Fitting a nanobody to the strands of elongation factor 1-beta

How does a protein grip a surface where greasy side chains lie among charged ones? It has to cover the nonpolar groups while compensating the polar groups for the water they lose. That was the problem posed by a site made mostly of beta strands on elongation factor 1-beta from Candidatus Micrarchaeota.

The target sequence was: MGTAAVIIKVFPESPEMLEKVKCSIQNELKPYKLEEEEVAFGMKALKVTILVKDSSGGSDIEEKLKKIPGVSEVQTEEVTLI

The starting nanobody was: QVQLVETGGGLVQPGGSLRLSCTASGYVADLSLDNWVRQAPGKGLEWLSGIFNRSGNTYYVDSVKGRFTISRDNAKNTLYLQMNSLQPDDTAVYFCARQEFLYGSDSEDYWGQGTQVTVSS

Predicted structure:
């Protein structure tokens, strides 16, 4: 029985939406860690770390993130057992 | 690995239009951000527009909104930039660039060699 850290990259629809998306993620998912990250060409994305048990909820996390207003793309980057 | 080849550049008069194409060969990741970037003579790189392959969501710098349209044909693995109302200040080398997002690894960046666009009487 273990805990997994799921790291997901979240891209906003526009630079103006970044802060709103960040706040929505903090409130709705209460992630273990939430960081801003520059991607190529100066565009910013969010790196979201969520802890799950037995990694059974991984795909559900992406669906929840995609439904947040202002989210353009979601990509799971890593799943690590801790 | 991906190779990008731009076509469609050339000489056009002010007010004219051009359509640039960028064809990718090789493996294509499930998620990529395809971009157009230009470099005017003696200037640095200027990002213009981007599009995600999966969602089709588009992004533009303010200076080209309404004049330039980015699009993508996923079946042909080809990126387009429709440029209207061209002005002398649009003279530059135009590059396509792709950032691929792969599970379990860092993102990979690919660049084409560029195509010259010259707007002059």
């Amino acid at each position: 029985m273990g805990t997994a850290a799921v790291i997901i990259k979240v891209f906003p629809e526009s630079p103006e939406m970044l802060e709103k998306v960040k706040c929505s993620i903090q409130n709705e998912l209460k992630p273990y860690k939430l960081e801003e990250e520059e991607v190529a060409f100066g565009m910013k994305a969010l790196k979201v770390t969520i802890l799950v048990k037995d990694s059974s909820g991984g795909s559900d996390i992406e669906e929840k993130l995609k439904k947040i207003p202002g989210v353009s793309e979601v990509q799971t980057e890593e799943v690590t057992l801790i | 690995q991906v190779q990008l080849v731009e076509t469609g550049g050339g000489l056009v008069q002010p007010g004219g239009s051009l359509r640039l194409s960028c064809t990718a060969s090789g493996y294509v990741a499930d998620l990529s951000l395809d971009n157009w970037v230009r470099q005017a003579p003696g200037k640095g790189l200027e990002w213009l527009s981007g599009i995600f392959n999966r969602s089709g969501n588009t992004y533009y710098v303010d200076s080209v909104k309404g004049r330039f349209t980015i699009s993508r044909d996923n079946a042909k693995n080809t990126l387009y930039l429709q440029m209207n109302s061209l002005q002398p200040d649009d003279t530059a080398v135009y590059f396509c660039a792709r950032q691929e997002f792969l599970y379990g690894s860092d993102s990979e960046d690919y660049w084409g060699q560029g195509t010259q666009v010259t707007v002059s009487s």

Every structure and binding effect here was computed, so each is a plausible estimate and none is a measurement. Each design was built on the best design so far, initially the starting nanobody, and mutations were always in the binder.

The first design carried p.Arg54Asn+p.Gly104Tyr. Arg54, in the CDR2 loop, had formed a salt bridge with target Glu73 and hydrogen bonds to target Gln75 and the Val74 backbone. Gly104, in CDR3, had bonded backbone to backbone with target Glu77. With both mutations in place, predicted binding was far weaker than for the start. No reliable pose emerged, and either change could have been responsible.

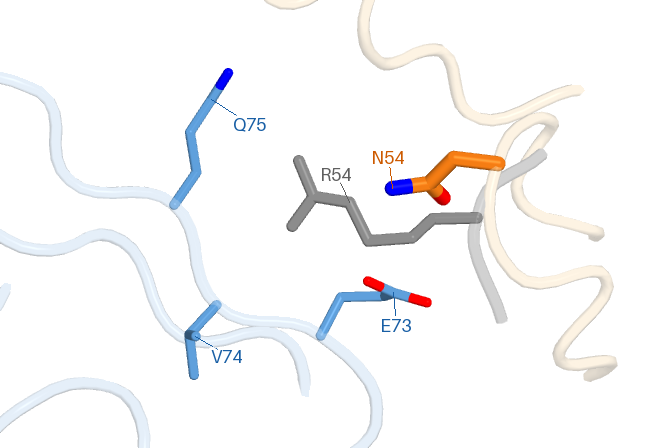
The p.Arg54Asn site is shown with target Glu73, Val74 and Gln75, the old side chain in gray, the new in orange and the target in blue. In every panel, a dashed line is a polar contact in that particular model; some don't hold up in repeat predictions, and the text doesn't count them.

Next, p.Val28Ala trimmed a CDR1 residue that had no lasting contact with the target. Modelled binding was preserved. Alanine made no steady contact either, which probably explained the tolerance despite small shifts elsewhere.

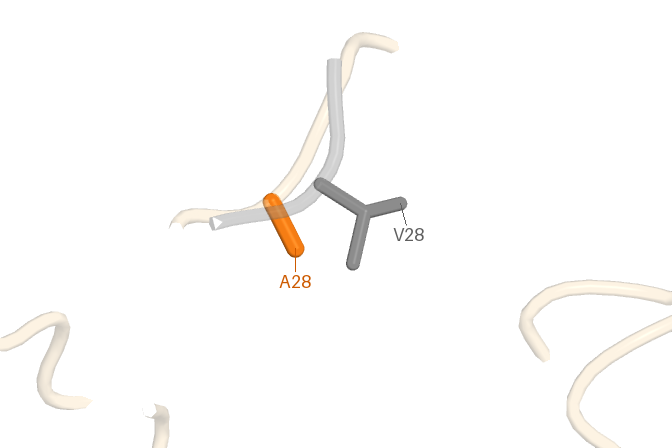
The p.Val28Ala site has no target residue near enough to draw.

In CDR3, p.Ser107Glu put a charge where serine had no regular partner. It seemed to leave predicted affinity intact. The glutamate formed a salt bridge with target Lys9, but binder Gln99 lost its hydrogen bond to the target Ala40 backbone, so gain and loss may have cancelled.

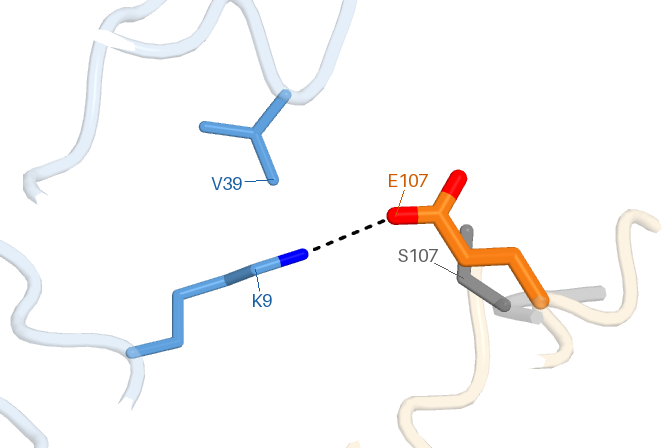
Here p.Ser107Glu appears with target Lys9 and Val39.

Then came p.Phe52Tyr+p.Ser55Asn in CDR2. Phe52 had rested against target Phe11 and Glu73, and Ser55 had hydrogen-bonded to that glutamate through both side chain and backbone. The prediction placed this design far below the start, without a settled pose. Perhaps there was little room for extra polar atoms around target Glu73.

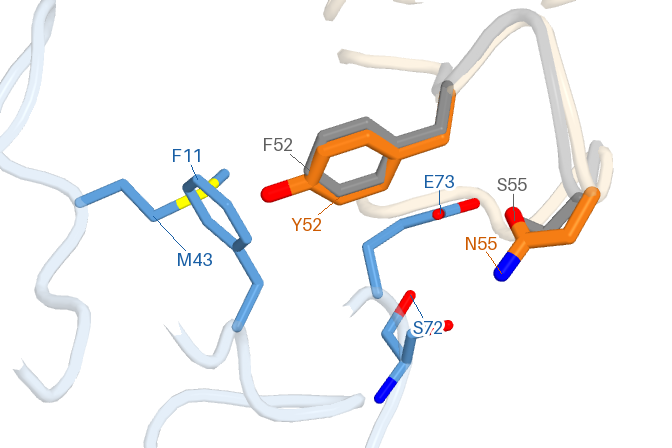
The p.Phe52Tyr+p.Ser55Asn variant is laid onto the earlier pose, beside target Phe11, Met43, Ser72 and Glu73.

The mutation p.Arg54Ser replaced only the arginine that had engaged target Glu73, Val74 and Gln75. With serine in place, computed binding was weaker, and the binder could not be placed with confidence. Like asparagine, serine presumably lacked the reach and positive charge that suited this acidic strand.

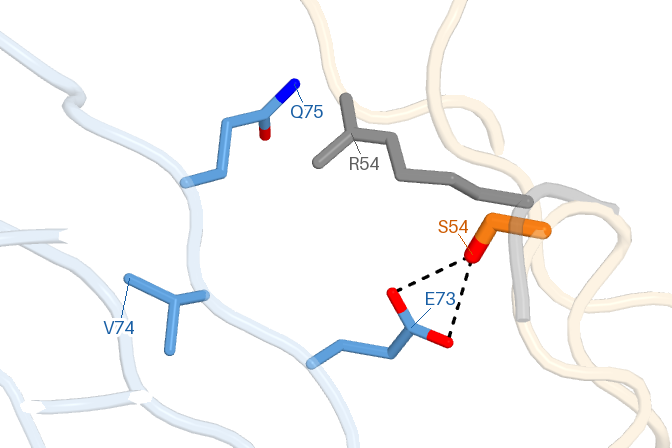
Target Glu73, Val74 and Gln75 are drawn around p.Arg54Ser.

Further along CDR2, p.Asn57Thr changed a residue that had hydrogen-bonded to target Ser72. Predicted binding improved. Threonine kept the bond and also nestled against target Glu13 and Ser72, probably because it offers a methyl group beside its hydroxyl. This became the best design so far.

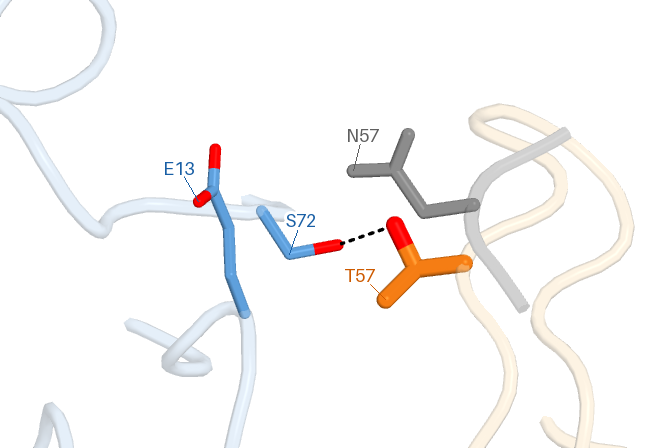
This view shows p.Asn57Thr with target Glu13 and Ser72.

On that background came p.Tyr59Trp+p.Ser105Ile. Tyr59 in CDR2 had hydrogen-bonded to the target Pro12 backbone and lain against target Glu13 and Met43, while Ser105 in CDR3 had only grazed target Glu77. The pair seemed to diminish modelled affinity, and the pose was uncertain. Losing the tyrosine hydroxyl was one plausible cause, and added bulk at either position was another.

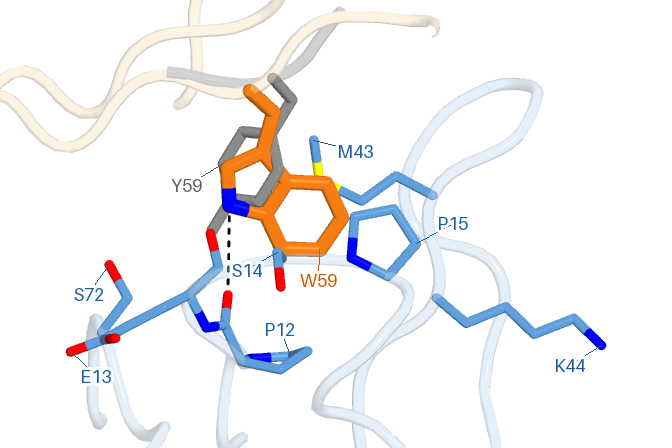
The p.Tyr59Trp site is seen among target residues including Pro12, Glu13 and Met43.

The design p.Thr57Lys+p.Tyr59Val altered the threonine beside target Glu13 and Ser72 and the tyrosine spanning target Pro12, Glu13 and Met43. The calculation put it below the best design so far and gave no dependable pose. Valine cannot supply tyrosine's side-chain hydrogen bond, and lysine may have fitted poorly in place of compact threonine.

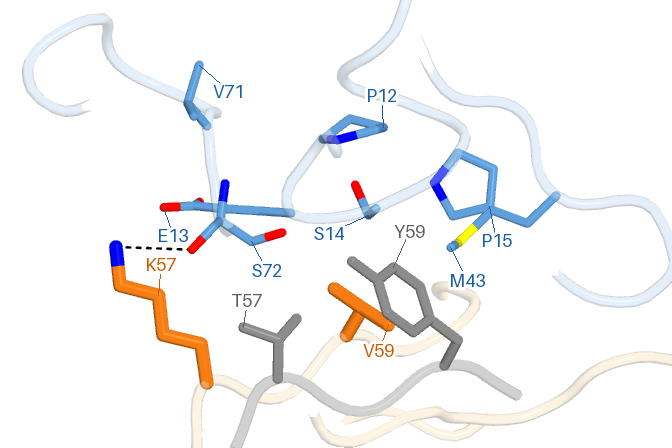
Both sites of p.Thr57Lys+p.Tyr59Val appear near target Pro12, Glu13, Met43 and Ser72.

In p.Arg54Tyr+p.Ser55Thr, the old arginine had bonded to target Glu73, Val74 and Gln75, and the serine to target Ser72 and Glu73. With these mutations, binding was expected to be far weaker than for the best design so far. No clear arrangement was found. Removing the charge while adding a branch next door may have disrupted the polar network.

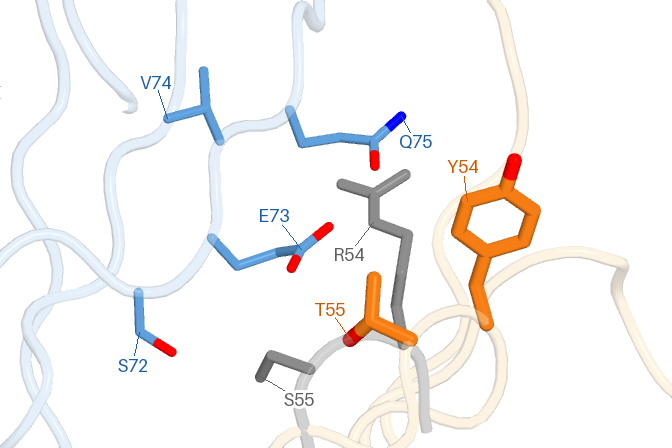
The pair p.Arg54Tyr+p.Ser55Thr is drawn with target Ser72, Glu73, Val74 and Gln75.

The mutation p.Thr57Ser removed just a methyl group from the residue lying against target Glu13 and Ser72. Predicted binding was impaired. Serine kept the hydrogen bond but lost the packing, which supported a role for the methyl, although binder Arg54 and Tyr103 also lost contacts.

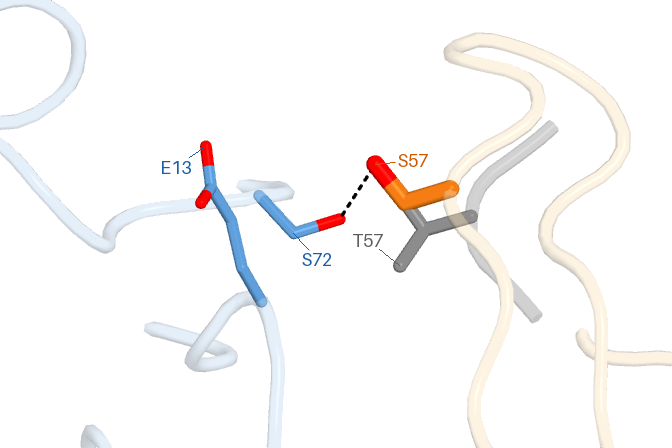
Target Glu13 and Ser72 accompany p.Thr57Ser.

In CDR1, p.Leu31Thr replaced a leucine that had leaned on target Glu73 and Gln75. It seemed to diminish computed affinity sharply, leaving no trustworthy pose. Even polar side chains have nonpolar stems, and threonine was probably too short and too polar to cover them.

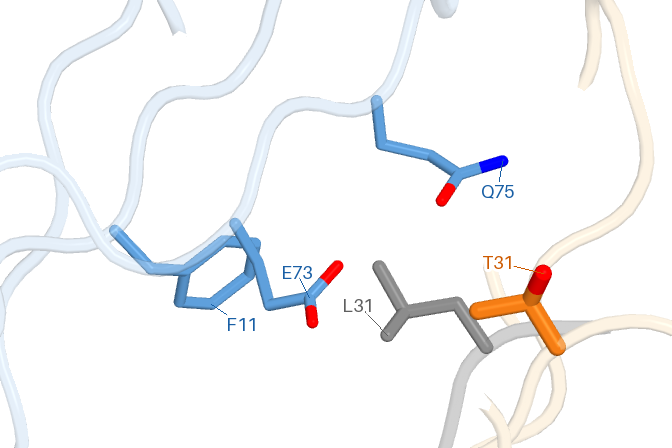
The p.Leu31Thr site is shown beside target Phe11, Glu73 and Gln75.

The design p.Phe52Tyr+p.Tyr59Arg changed two rings, one that had met target Phe11 and Glu73 and one that had met target Pro12, Glu13 and Met43. Modelling ranked it far below the best design so far, with the pose unresolved. Both designs containing Tyr52 had now fared badly, casting suspicion on its hydroxyl, though neither tested it alone.

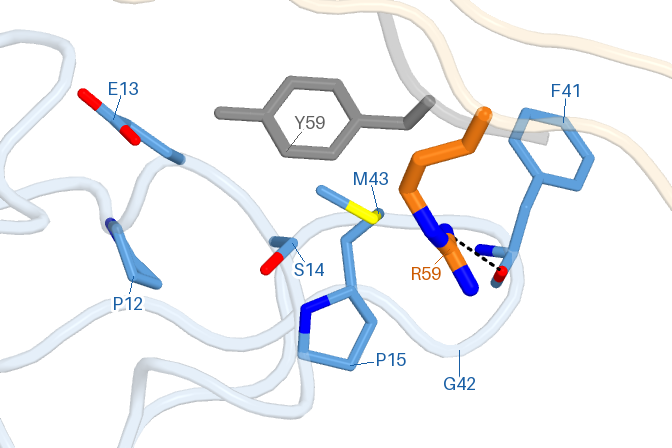
Here p.Tyr59Arg appears with target residues including Pro12, Glu13, Phe41 and Met43.

Back in CDR3, p.Tyr103Leu+p.Ser105Thr replaced a tyrosine lying along target Thr76, Glu77 and Glu78 and a serine brushing target Glu77. With both in place, predicted binding was about the same. Leucine still covered target Thr76 and Glu77, while threonine had no stable contact, suggesting that a ring was dispensable at binder position 103.

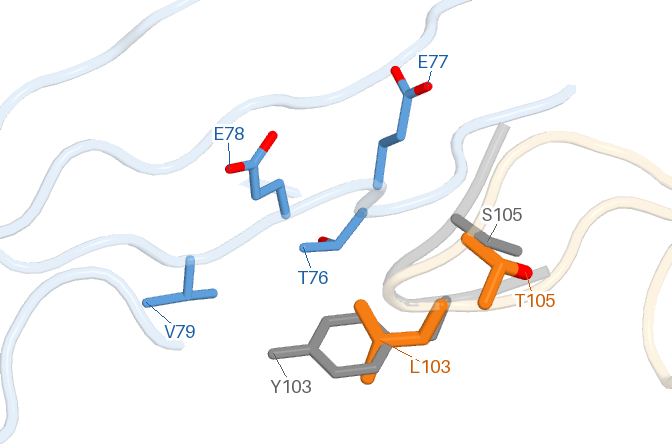
The pair p.Tyr103Leu+p.Ser105Thr is shown with target Thr76, Glu77, Glu78 and Val79.

Next was p.Thr57Ser+p.Gln99Thr. Thr57 had sat against target Glu13 and Ser72, while Gln99 in CDR3 by now only skimmed target Val39 and Ala40. Modelled binding was impaired. Thr99 settled against target Ala40 and contacts shifted elsewhere, but Ser57 again kept only its hydrogen bond. Since that mutation had been unfavorable alone, it could account for the decline.

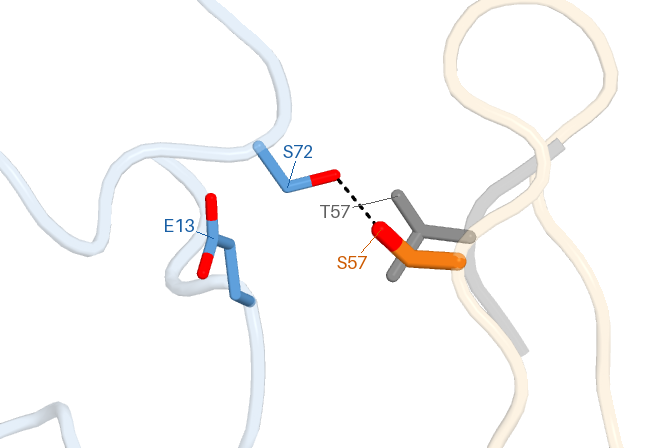
The p.Thr57Ser site is drawn with target Glu13 and Ser72.

The design p.Gln99Val+p.Ser105Gly changed two residues with only glancing contacts, the glutamine to target Val39 and Ala40 and the serine to target Glu77. It seemed to enhance predicted affinity greatly and became the best design so far. Val99 pressed against target Ala40, and Gly105 just brushed target Lys9 and Glu77. Binder Leu31 reached target Phe11, and target Gln75 traded a hydrogen bond with binder Arg54 for one with the binder Phe101 backbone. Valine may have suited the nonpolar patch while glycine relaxed the loop, but their contributions could not be separated.

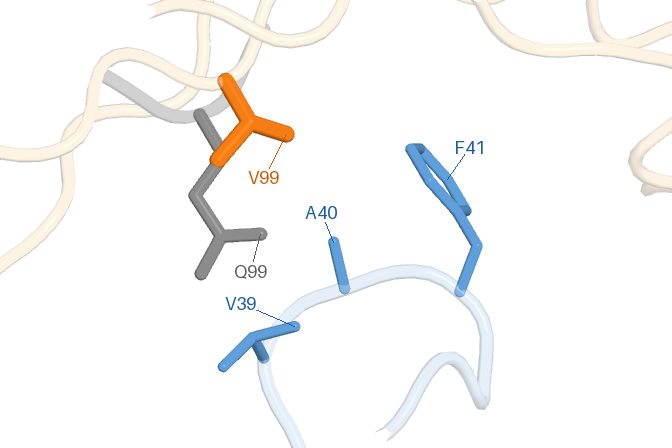
Target Val39, Ala40 and Phe41 are drawn around p.Gln99Val.

In this new setting, p.Ser107Glu again replaced a serine with no steady partner. The prediction placed it level with the best design so far, and it was not kept. The glutamate only grazed target Lys9, Val39 and Ala40, apparently too lightly to matter.

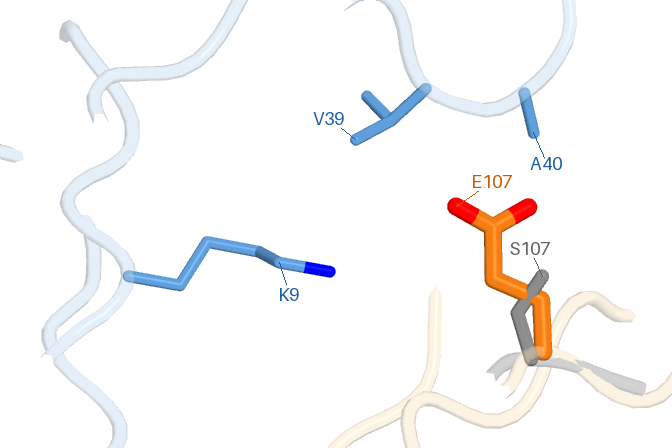
This view shows p.Ser107Glu with target Lys9, Val39 and Ala40.

The mutation p.Leu31Met exchanged the leucine now touching target Phe11, Glu73 and Gln75. With methionine in place, computed binding was weaker. It touched the same residues, although binder Thr57 lost its packing against target Glu13. Given the earlier threonine result, leucine's particular size and shape probably mattered.

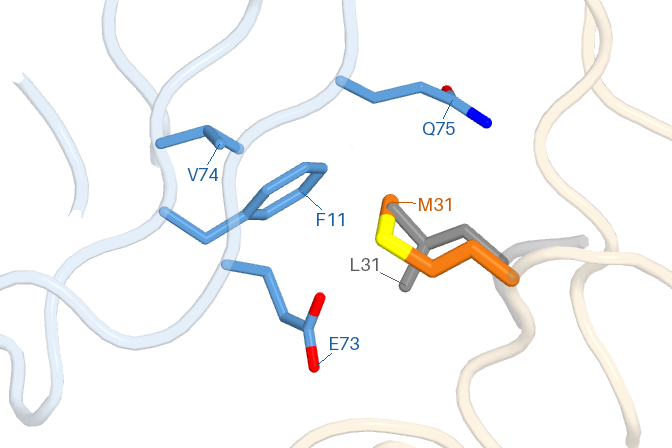
The p.Leu31Met site appears with target Phe11, Glu73, Val74 and Gln75.

The design p.Ser32Tyr+p.Ser107Glu replaced serines in CDR1 and CDR3, neither in sustained contact with the target. Predicted binding improved, making this the best design so far. Glu107 lay against target Val39, Tyr32 found no steady partner, and binder Leu31 lost touch with target Phe11. Because the glutamate alone had been neutral, the tyrosine probably contributed, by itself or in combination, but the contacts did not explain how.

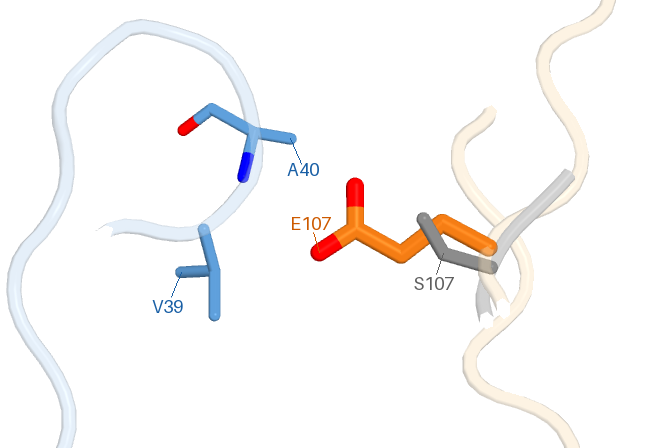
Here p.Ser107Glu is drawn beside target Val39 and Ala40.

In CDR3, p.Asp109Ile removed a charge that had no consistent target contact. It seemed to leave modelled affinity intact and was not carried forward. Isoleucine scarcely reached target Ala40, while binder Phe101 and Glu107 gained contact with target Val39 and Ala40 respectively. The position was probably too peripheral to count for much.

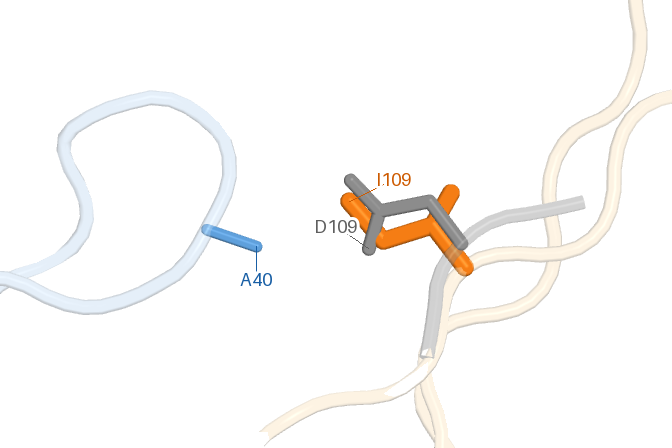
The p.Asp109Ile site is shown with target Ala40.

The best design overall therefore carried p.Ser32Tyr+p.Asn57Thr+p.Gln99Val+p.Ser105Gly+p.Ser107Glu. It was predicted to bind far better than the start, with a confidently modelled interface.

Its sequence was: QVQLVETGGGLVQPGGSLRLSCTASGYVADLYLDNWVRQAPGKGLEWLSGIFNRSGTTYYVDSVKGRFTISRDNAKNTLYLQMNSLQPDDTAVYFCARVEFLYGGDEEDYWGQGTQVTVSS

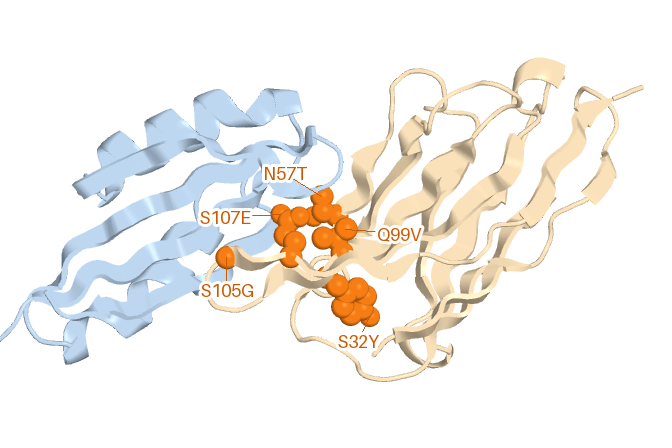
The whole complex shows the target in pale blue and the binder in pale orange, with side chains that differ from the start as orange spheres.

So what did this target want? In the binder's CDR2, the predictions favored a long cation at 54 and a small hydroxyl at 55 facing target Glu73, with threonine at 57 to both bond and pack at target Ser72. They also favored keeping Phe52 over target Phe11 and Tyr59 reaching the target Pro12 backbone, although positions 52, 55 and 59 were changed only in paired mutations. Elsewhere they preferred leucine at 31, valine at 99 together with glycine at 105, and tyrosine at 32 together with glutamate at 107.

In the modelled complex, binder Asn35, Val37, Trp47, Val99 and Trp111 surrounded target Phe41, binder Leu33 and Phe101 covered target Met43 and Phe11, and binder Gly104 paired with the target Glu77 backbone. Most of these were never varied. Binder positions 28, 103 and 109 tolerated the changes tried. The predictions argued against shortening or reshaping Leu31, dropping the methyl of Thr57, and disturbing the charge and hydrogen bonds of CDR2.